# A nanobody against Avd

The target was the diversity-generating retroelement protein Avd, from Chloroflexota.

Target sequence: MSESPIFVKTYDLIQWLLPRTLKFSREYRFALAVPIQNHAFALQRCLIEAARANEKRETAYHLRQADVELTLLRYKIRLSRDLRVLNFQGYEHAGRLIDEVGRLLGGWMKQRGVDDAKAS

Starting nanobody, numbered sequentially along the chain: QVQLQESGGGLVQPGGSLRLSCSASGSLSSMILVGWYRQALGKQRELVANIFLLSETNYIDSVKGRFTISRDNAKNMVYLQMNSLKPEDTAVYFCNAIRFGASPSEESTRYWGQGTQVTVSS

In silico complex, binder last:
Amino acid sequence: MSESPIFVKTYDLIQWLLPRTLKFSREYRFALAVPIQNHAFALQRCLIEAARANEKRETAYHLRQADVELTLLRYKIRLSRDLRVLNFQGYEHAGRLIDEVGRLLGGWMKQRGVDDAKAS
Amino acid sequence: QVQLQESGGGLVQPGGSLRLSCSASGSLSSMILVGWYRQALGKQRELVANIFLLSETNYIDSVKGRFTISRDNAKNMVYLQMNSLKPEDTAVYFCNAIRFGASPSEESTRYWGQGTQVTVSS
Repeated sequence: MSESPIFVKTYDLIQWLLPRTLKFSREYRFALAVPIQNHAFALQRCLIEAARANEKRETAYHLRQADVELTLLRYKIRLSRDLRVLNFQGYEHAGRLIDEVGRLLGGWMKQRGVDDAKAS
Repeated sequence: QVQLQESGGGLVQPGGSLRLSCSASGSLSSMILVGWYRQALGKQRELVANIFLLSETNYIDSVKGRFTISRDNAKNMVYLQMNSLKPEDTAVYFCNAIRFGASPSEESTRYWGQGTQVTVSS
């Protein structure tokens, strides 16, 4: 069974984020590390549920939730850089992984006619 | 520059409640993360709760279910409702806010209030 690229890239993102966030200083554990980890796993859950849904409405719901989780993840990664919990190289790498998942998610949402529901 | 001012501290019996307020002199809608820290005598300042601009909240385990953080961006206020207070909650409570830099090369700025004393004793 071949994996869709979005699941491969989401796994790559989690595999990189988990060990890096476990190294965050204690001050940022609850403010950044744990929320980042939760967003990444929630993103993965939403994508799996979207793939398994039998109805277009269910698929659209889960894709919108995935987009929210990815957006929240982007914010916390930028905050991690700005507070110097991630160095510049870590920030750029996390950004590239997030951007790749975002492109694939956007394509999936467009293919299904899902409007982009931005968290603001 | 944004200035933060805490209020609402005081002396309360165990089991009691207090509501801390933090007023900002600038727009809170530019603050990606706002929160409360506390510092007990002889201890390091620790996070208590925070709330992101999009309303996601986080709490340390010792206050979950007892404390509630909220923000009112229109009034430039942040609140910490503290219920079921215990002697170990005694500390100076500090309001904190973090503003994102305007561009990728500009670092975020962290602002602190001066603190308000909360004392829980019989």

Every structure and outcome here was predicted by computer, and none was tested at the bench.

## CDR2 and the target's Y28 to A31 loop

The first trial changed the binder's Y to L at position 59 and R to Q at position 110, and predicted affinity was far higher. The starting nanobody had no reliable placement on Avd, and now it had one. Yet L59, in CDR2, made no lasting contact, and Q110, in CDR3, only grazed the target's Y28 and L83, so the contacts left the gain unexplained. This design became the parent, the base for further changes.

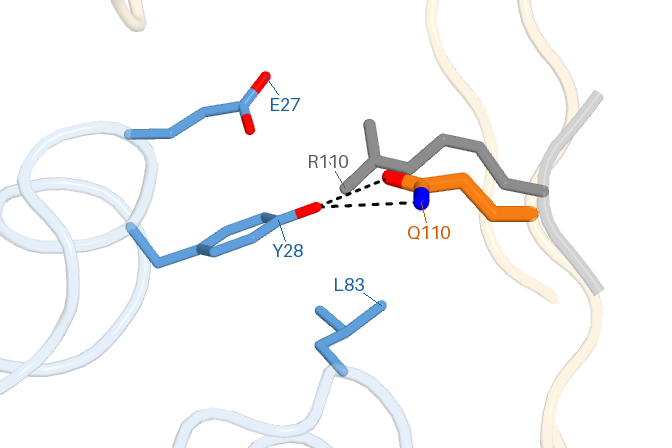
R to Q at position 110 near target E27, Y28 and L83, with the old side chain gray, the new one orange and target residues blue. Here and below, any dashes link polar atoms that lie close in one sampled model; the description keeps to bonds found in a majority of the models.

Next came N to G at position 58, which was predicted to be very harmful. N58 had made a hydrogen bond to the backbone of the target's F30, and with glycine the nanobody lost its defined pose. Glycine has no side chain to offer and loosens the backbone, and either could have mattered in this parent.

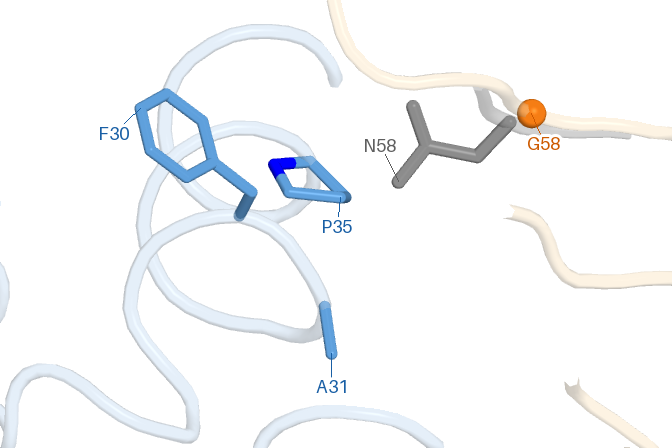
N to G at position 58, laid onto the parent's pose, with target F30, A31 and P35.

The same change, N to G, at position 50 lowered predicted affinity. N50 had brushed the target's A31, whereas glycine found no steady partner. Elsewhere, the binder's I32 gained packing on target Y75, but its R45 lost a salt bridge to E27 and its P104 came off R78. The cost may have come from that wider shift.

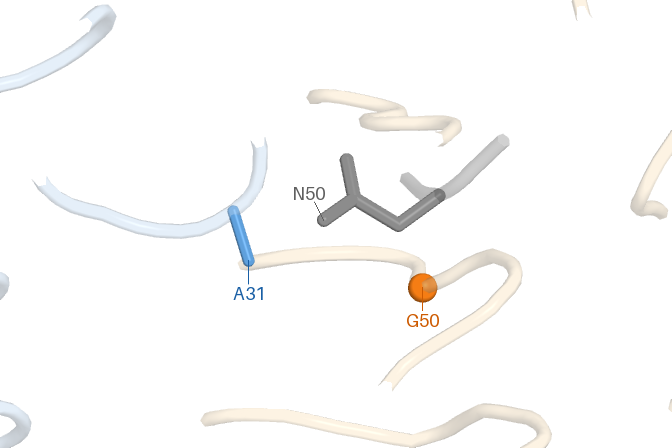
N to G at position 50, with target A31.

## The three CDRs and the target's Y75 to L83 helix

The fourth trial combined L to M at position 33, N to G at position 58 and I to L at position 98. The result was expected to be a stronger binder and became the parent. In CDR3, I98 had rested on the target's L83 alone, while L98 reached both L79 and L83, perhaps because leucine branches farther from the backbone. In CDR1, M33 lightly met L83, where L33 had made no steady contact. The binder also gained packing from I32 to Y75, and hydrogen bonds from Y37 to Y28 and from the L47 backbone to E27. It gave up the R45 salt bridge and the packing of L47 on F30 and A31.

Notice that G58, now just skimming target F30, was carried forward despite its earlier result. Its effect apparently depended on its company, and we could credit none of the three changes alone.

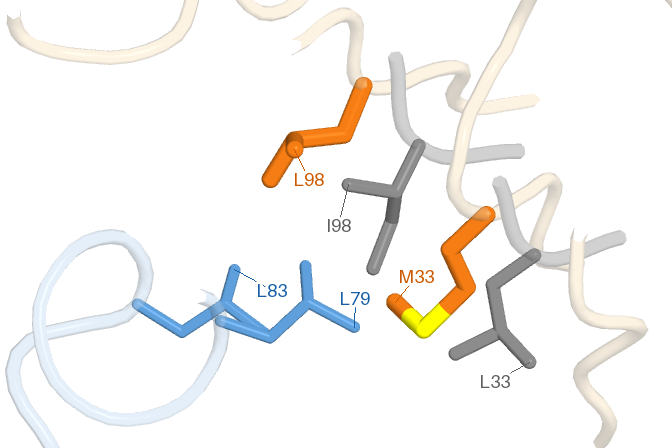
I to L at position 98 and L to M at position 33, with target L79 and L83.

With E to W at position 56 and P to E at position 104, predicted affinity was far lower. E56 had formed a salt bridge with the target's K76 and a hydrogen bond to H39; tryptophan packed against V68 and L72 instead. E104 kept the backbone hydrogen bond to target R81, and added packing on R78 and a hydrogen bond to Y91. So why the drop? The new contacts probably could not repay the loss of E56's polar bonds, or shifts elsewhere that cost the binder its I32 packing and Y37 hydrogen bond.

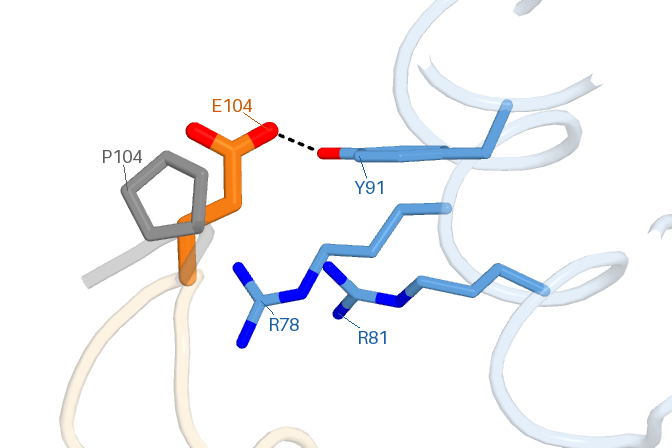
P to E at position 104, with target R78, R81 and Y91.

Changing L to F at position 59 and G to M at position 101 was predicted to do great harm. L59 had only grazed target F30, while G101 had made a backbone hydrogen bond to R78. The variant had no convincing pose. Perhaps CDR3 needed a backbone shape that glycine adopts easily, though the trial did not separate the two changes.

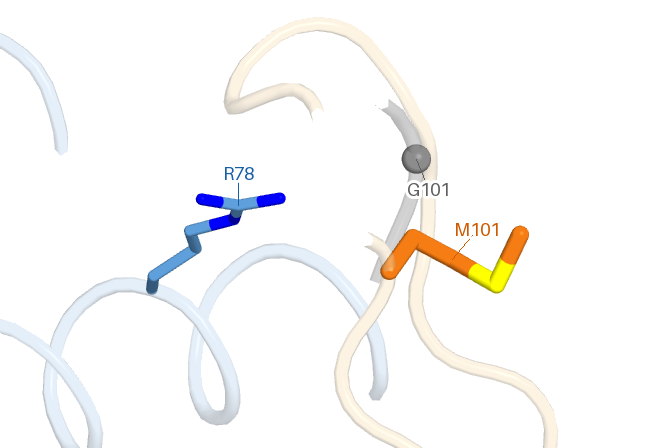
G to M at position 101, with target R78.

Then came M to I at position 33, P to L at position 104 and S to L at position 108, and a much weaker binder was expected. It could not be placed reliably. In the parent, M33 had brushed target L83, the P104 backbone had bonded to R81, and S108 had nestled against D82 with a hydrogen bond. Leucine offers neither proline's rigidity nor serine's hydroxyl, so both losses were plausible causes.

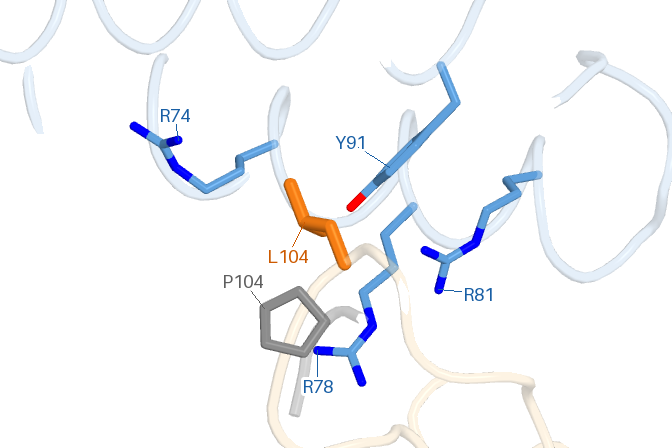
P to L at position 104, laid onto the parent's pose, with target R74, R78, R81 and Y91.

S to R at position 103, on its own, was predicted to be harmful. Both residues made the same backbone hydrogen bond to target R78, and the only contact lost was the binder's L47 against E27. One reading is that a positive charge sat poorly beside the target's arginine.

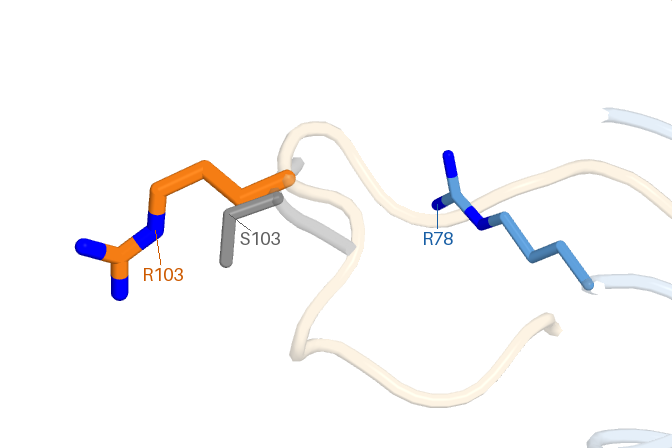
S to R at position 103, with target R78.

## Along CDR2

The ninth trial changed E to D at position 56 and G to T at position 58, and predicted affinity was lower. Aspartate, one carbon shorter, kept the salt bridge to target K76 but lost the hydrogen bond to H39. Threonine added a faint touch on P35 to the one on F30. The binder's framework also shifted, recovering the R45 salt bridge and L47's packing on F30 and A31, but losing its hydrogen bonds to target Y28 and E27. That was apparently a poor exchange.

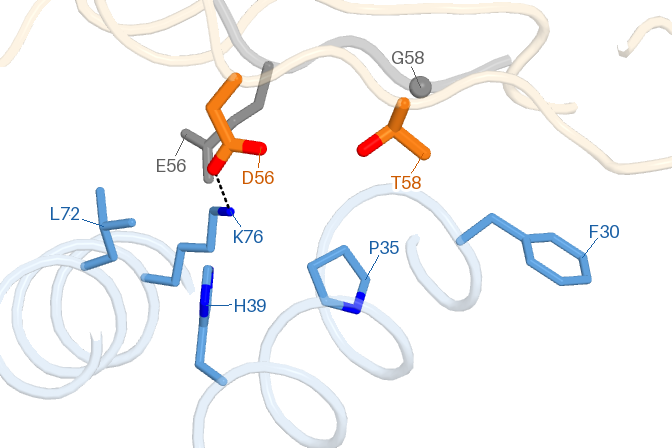
E to D at position 56 and G to T at position 58, with target F30, P35, H39, L72 and K76.

The next change was L to G at position 53. Predicted affinity was far higher, and this design became the parent. Neither residue held a steady contact with Avd. Elsewhere, the binder's L47 and I60 settled onto target F30, while I32 left Y75 and L79, and L47 stopped packing against E27. Glycine may have let CDR2 relax, but the contacts alone did not explain so large a gain.

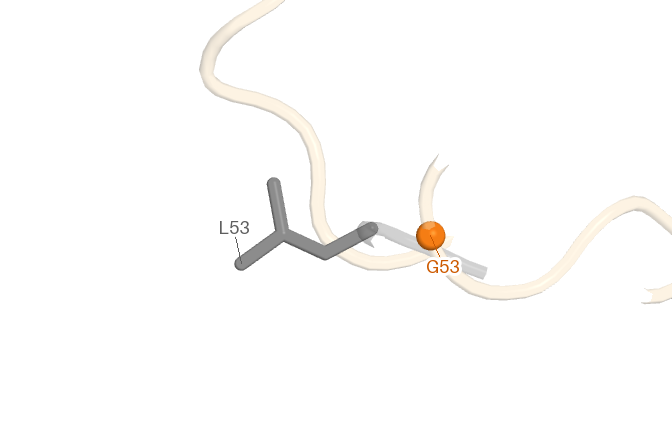
L to G at position 53, with no target residue near enough to draw.

Together, N to L at position 50, L to V at position 59 and F to T at position 100 were predicted to be very harmful. No dependable pose remained. N50 had packed against target A31, L59 had grazed F30, and F100 had lain across Y75, R78 and L79. Small, polar threonine probably could not cover that patch, although the other changes may have contributed.

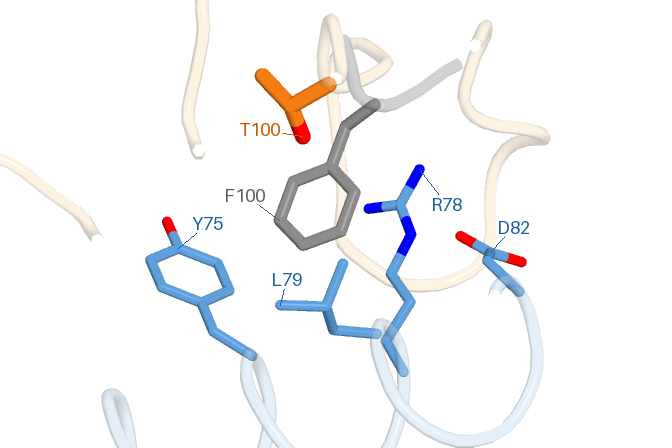
F to T at position 100, laid onto the parent's pose, with target Y75, R78, L79 and D82.

With F to W at position 52 and L to E at position 59, the design was expected to be a far weaker binder. F52 had fitted against target Y75, K76 and L79, and the variant had no settled placement. The larger ring may have crowded the helix, or glutamate may have been unwelcome beside the target's hydrophobic F30.

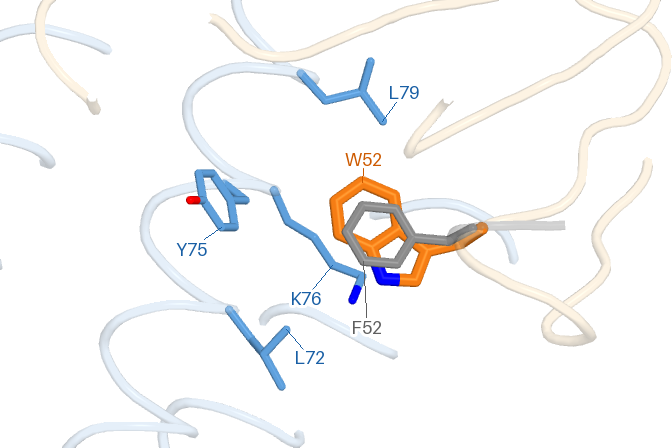
F to W at position 52, with target L72, Y75, K76 and L79.

## CDR3 around the target's L79

F to P at position 100 left predicted affinity far lower. The defined pose disappeared, and here we could trace that to position 100 alone. Proline removed the ring that had covered target Y75, R78 and L79, and may also have bent the backbone next to G101's hydrogen bond.

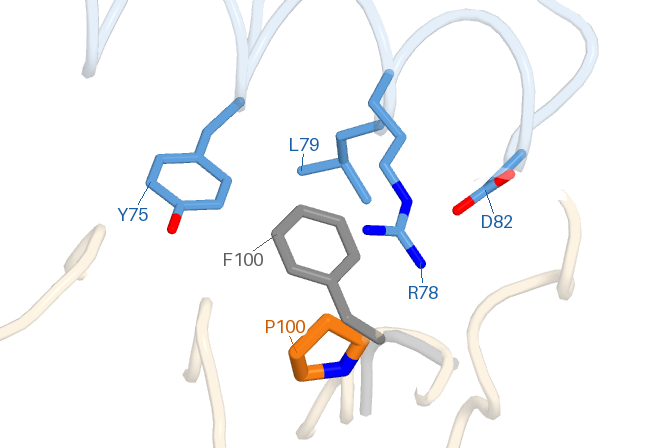
F to P at position 100, with target Y75, R78, L79 and D82.

Another trial changed L to E at position 98, F to I at position 100 and G to Q at position 101, and a far weaker binder was expected. The old residues had supplied packing on target Y75, R78, L79 and L83, plus a backbone bond to R78. Their replacements gave no trustworthy pose. Added charge, a missing ring or a stiffer backbone could each have been responsible.

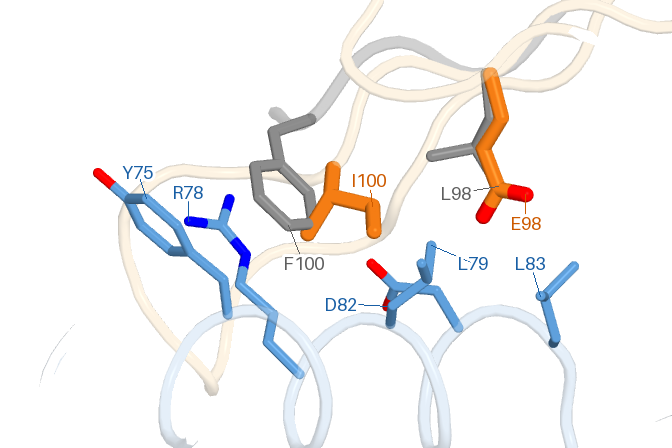
L to E at position 98 and F to I at position 100, laid onto the parent's pose, with target Y75, R78, L79, D82 and L83.

L to D at position 98 was predicted to be very harmful by itself. Leucine had sat against target L79 and L83, and with aspartate the nanobody found no clear placement. Burying a carboxylate against two leucines strips away its water and offers no partner in return, which likely explained the loss.

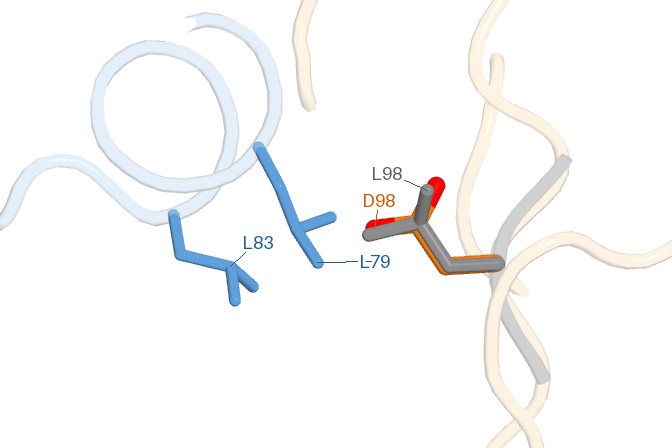
L to D at position 98, laid onto the parent's pose, with target L79 and L83.

## The whole interface

The best design came from the tenth trial, with predicted affinity far higher than at the start. It carried M33, G53, G58, L59, L98 and Q110.

Final sequence: QVQLQESGGGLVQPGGSLRLSCSASGSLSSMIMVGWYRQALGKQRELVANIFGLSETGLIDSVKGRFTISRDNAKNMVYLQMNSLKPEDTAVYFCNALRFGASPSEESTQYWGQGTQVTVSS

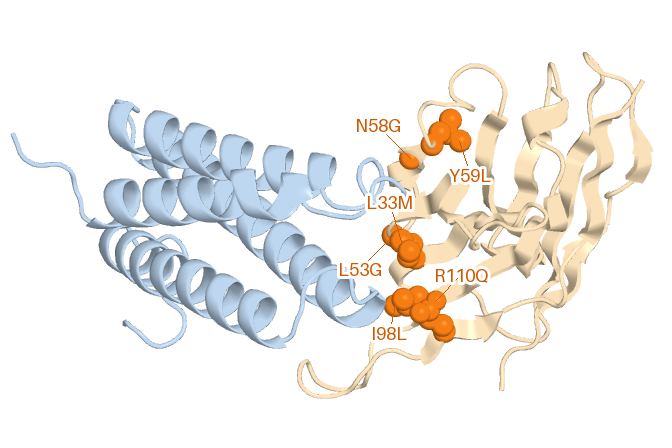
The final complex, with the target pale blue, the binder pale orange and side chains that differ from the start as orange spheres.

So what did Avd want from a binder? The predictions favored hydrophobic cover for its Y75 to L83 helix, from phenylalanines at binder positions 52 and 100 and leucine at 98. Around that patch they favored polar partners: E56 and E107 pairing with target K76 and R84, S108 bonding to D82, and the backbone of G101, S103 and P104 bonding to R78 and R81. The binder's Y37, E46, L47, N50 and I60 held the target's E27 to A31 loop. Glycine was preferred to leucine at position 53, even without a contact.

The predictions argued against an acid at binder position 98, losing the ring at 100, arginine at 103 and glycine at 50. Less certainly, since those changes came in groups, they also argued against replacing F52, E56, L59, G101, P104 or S108.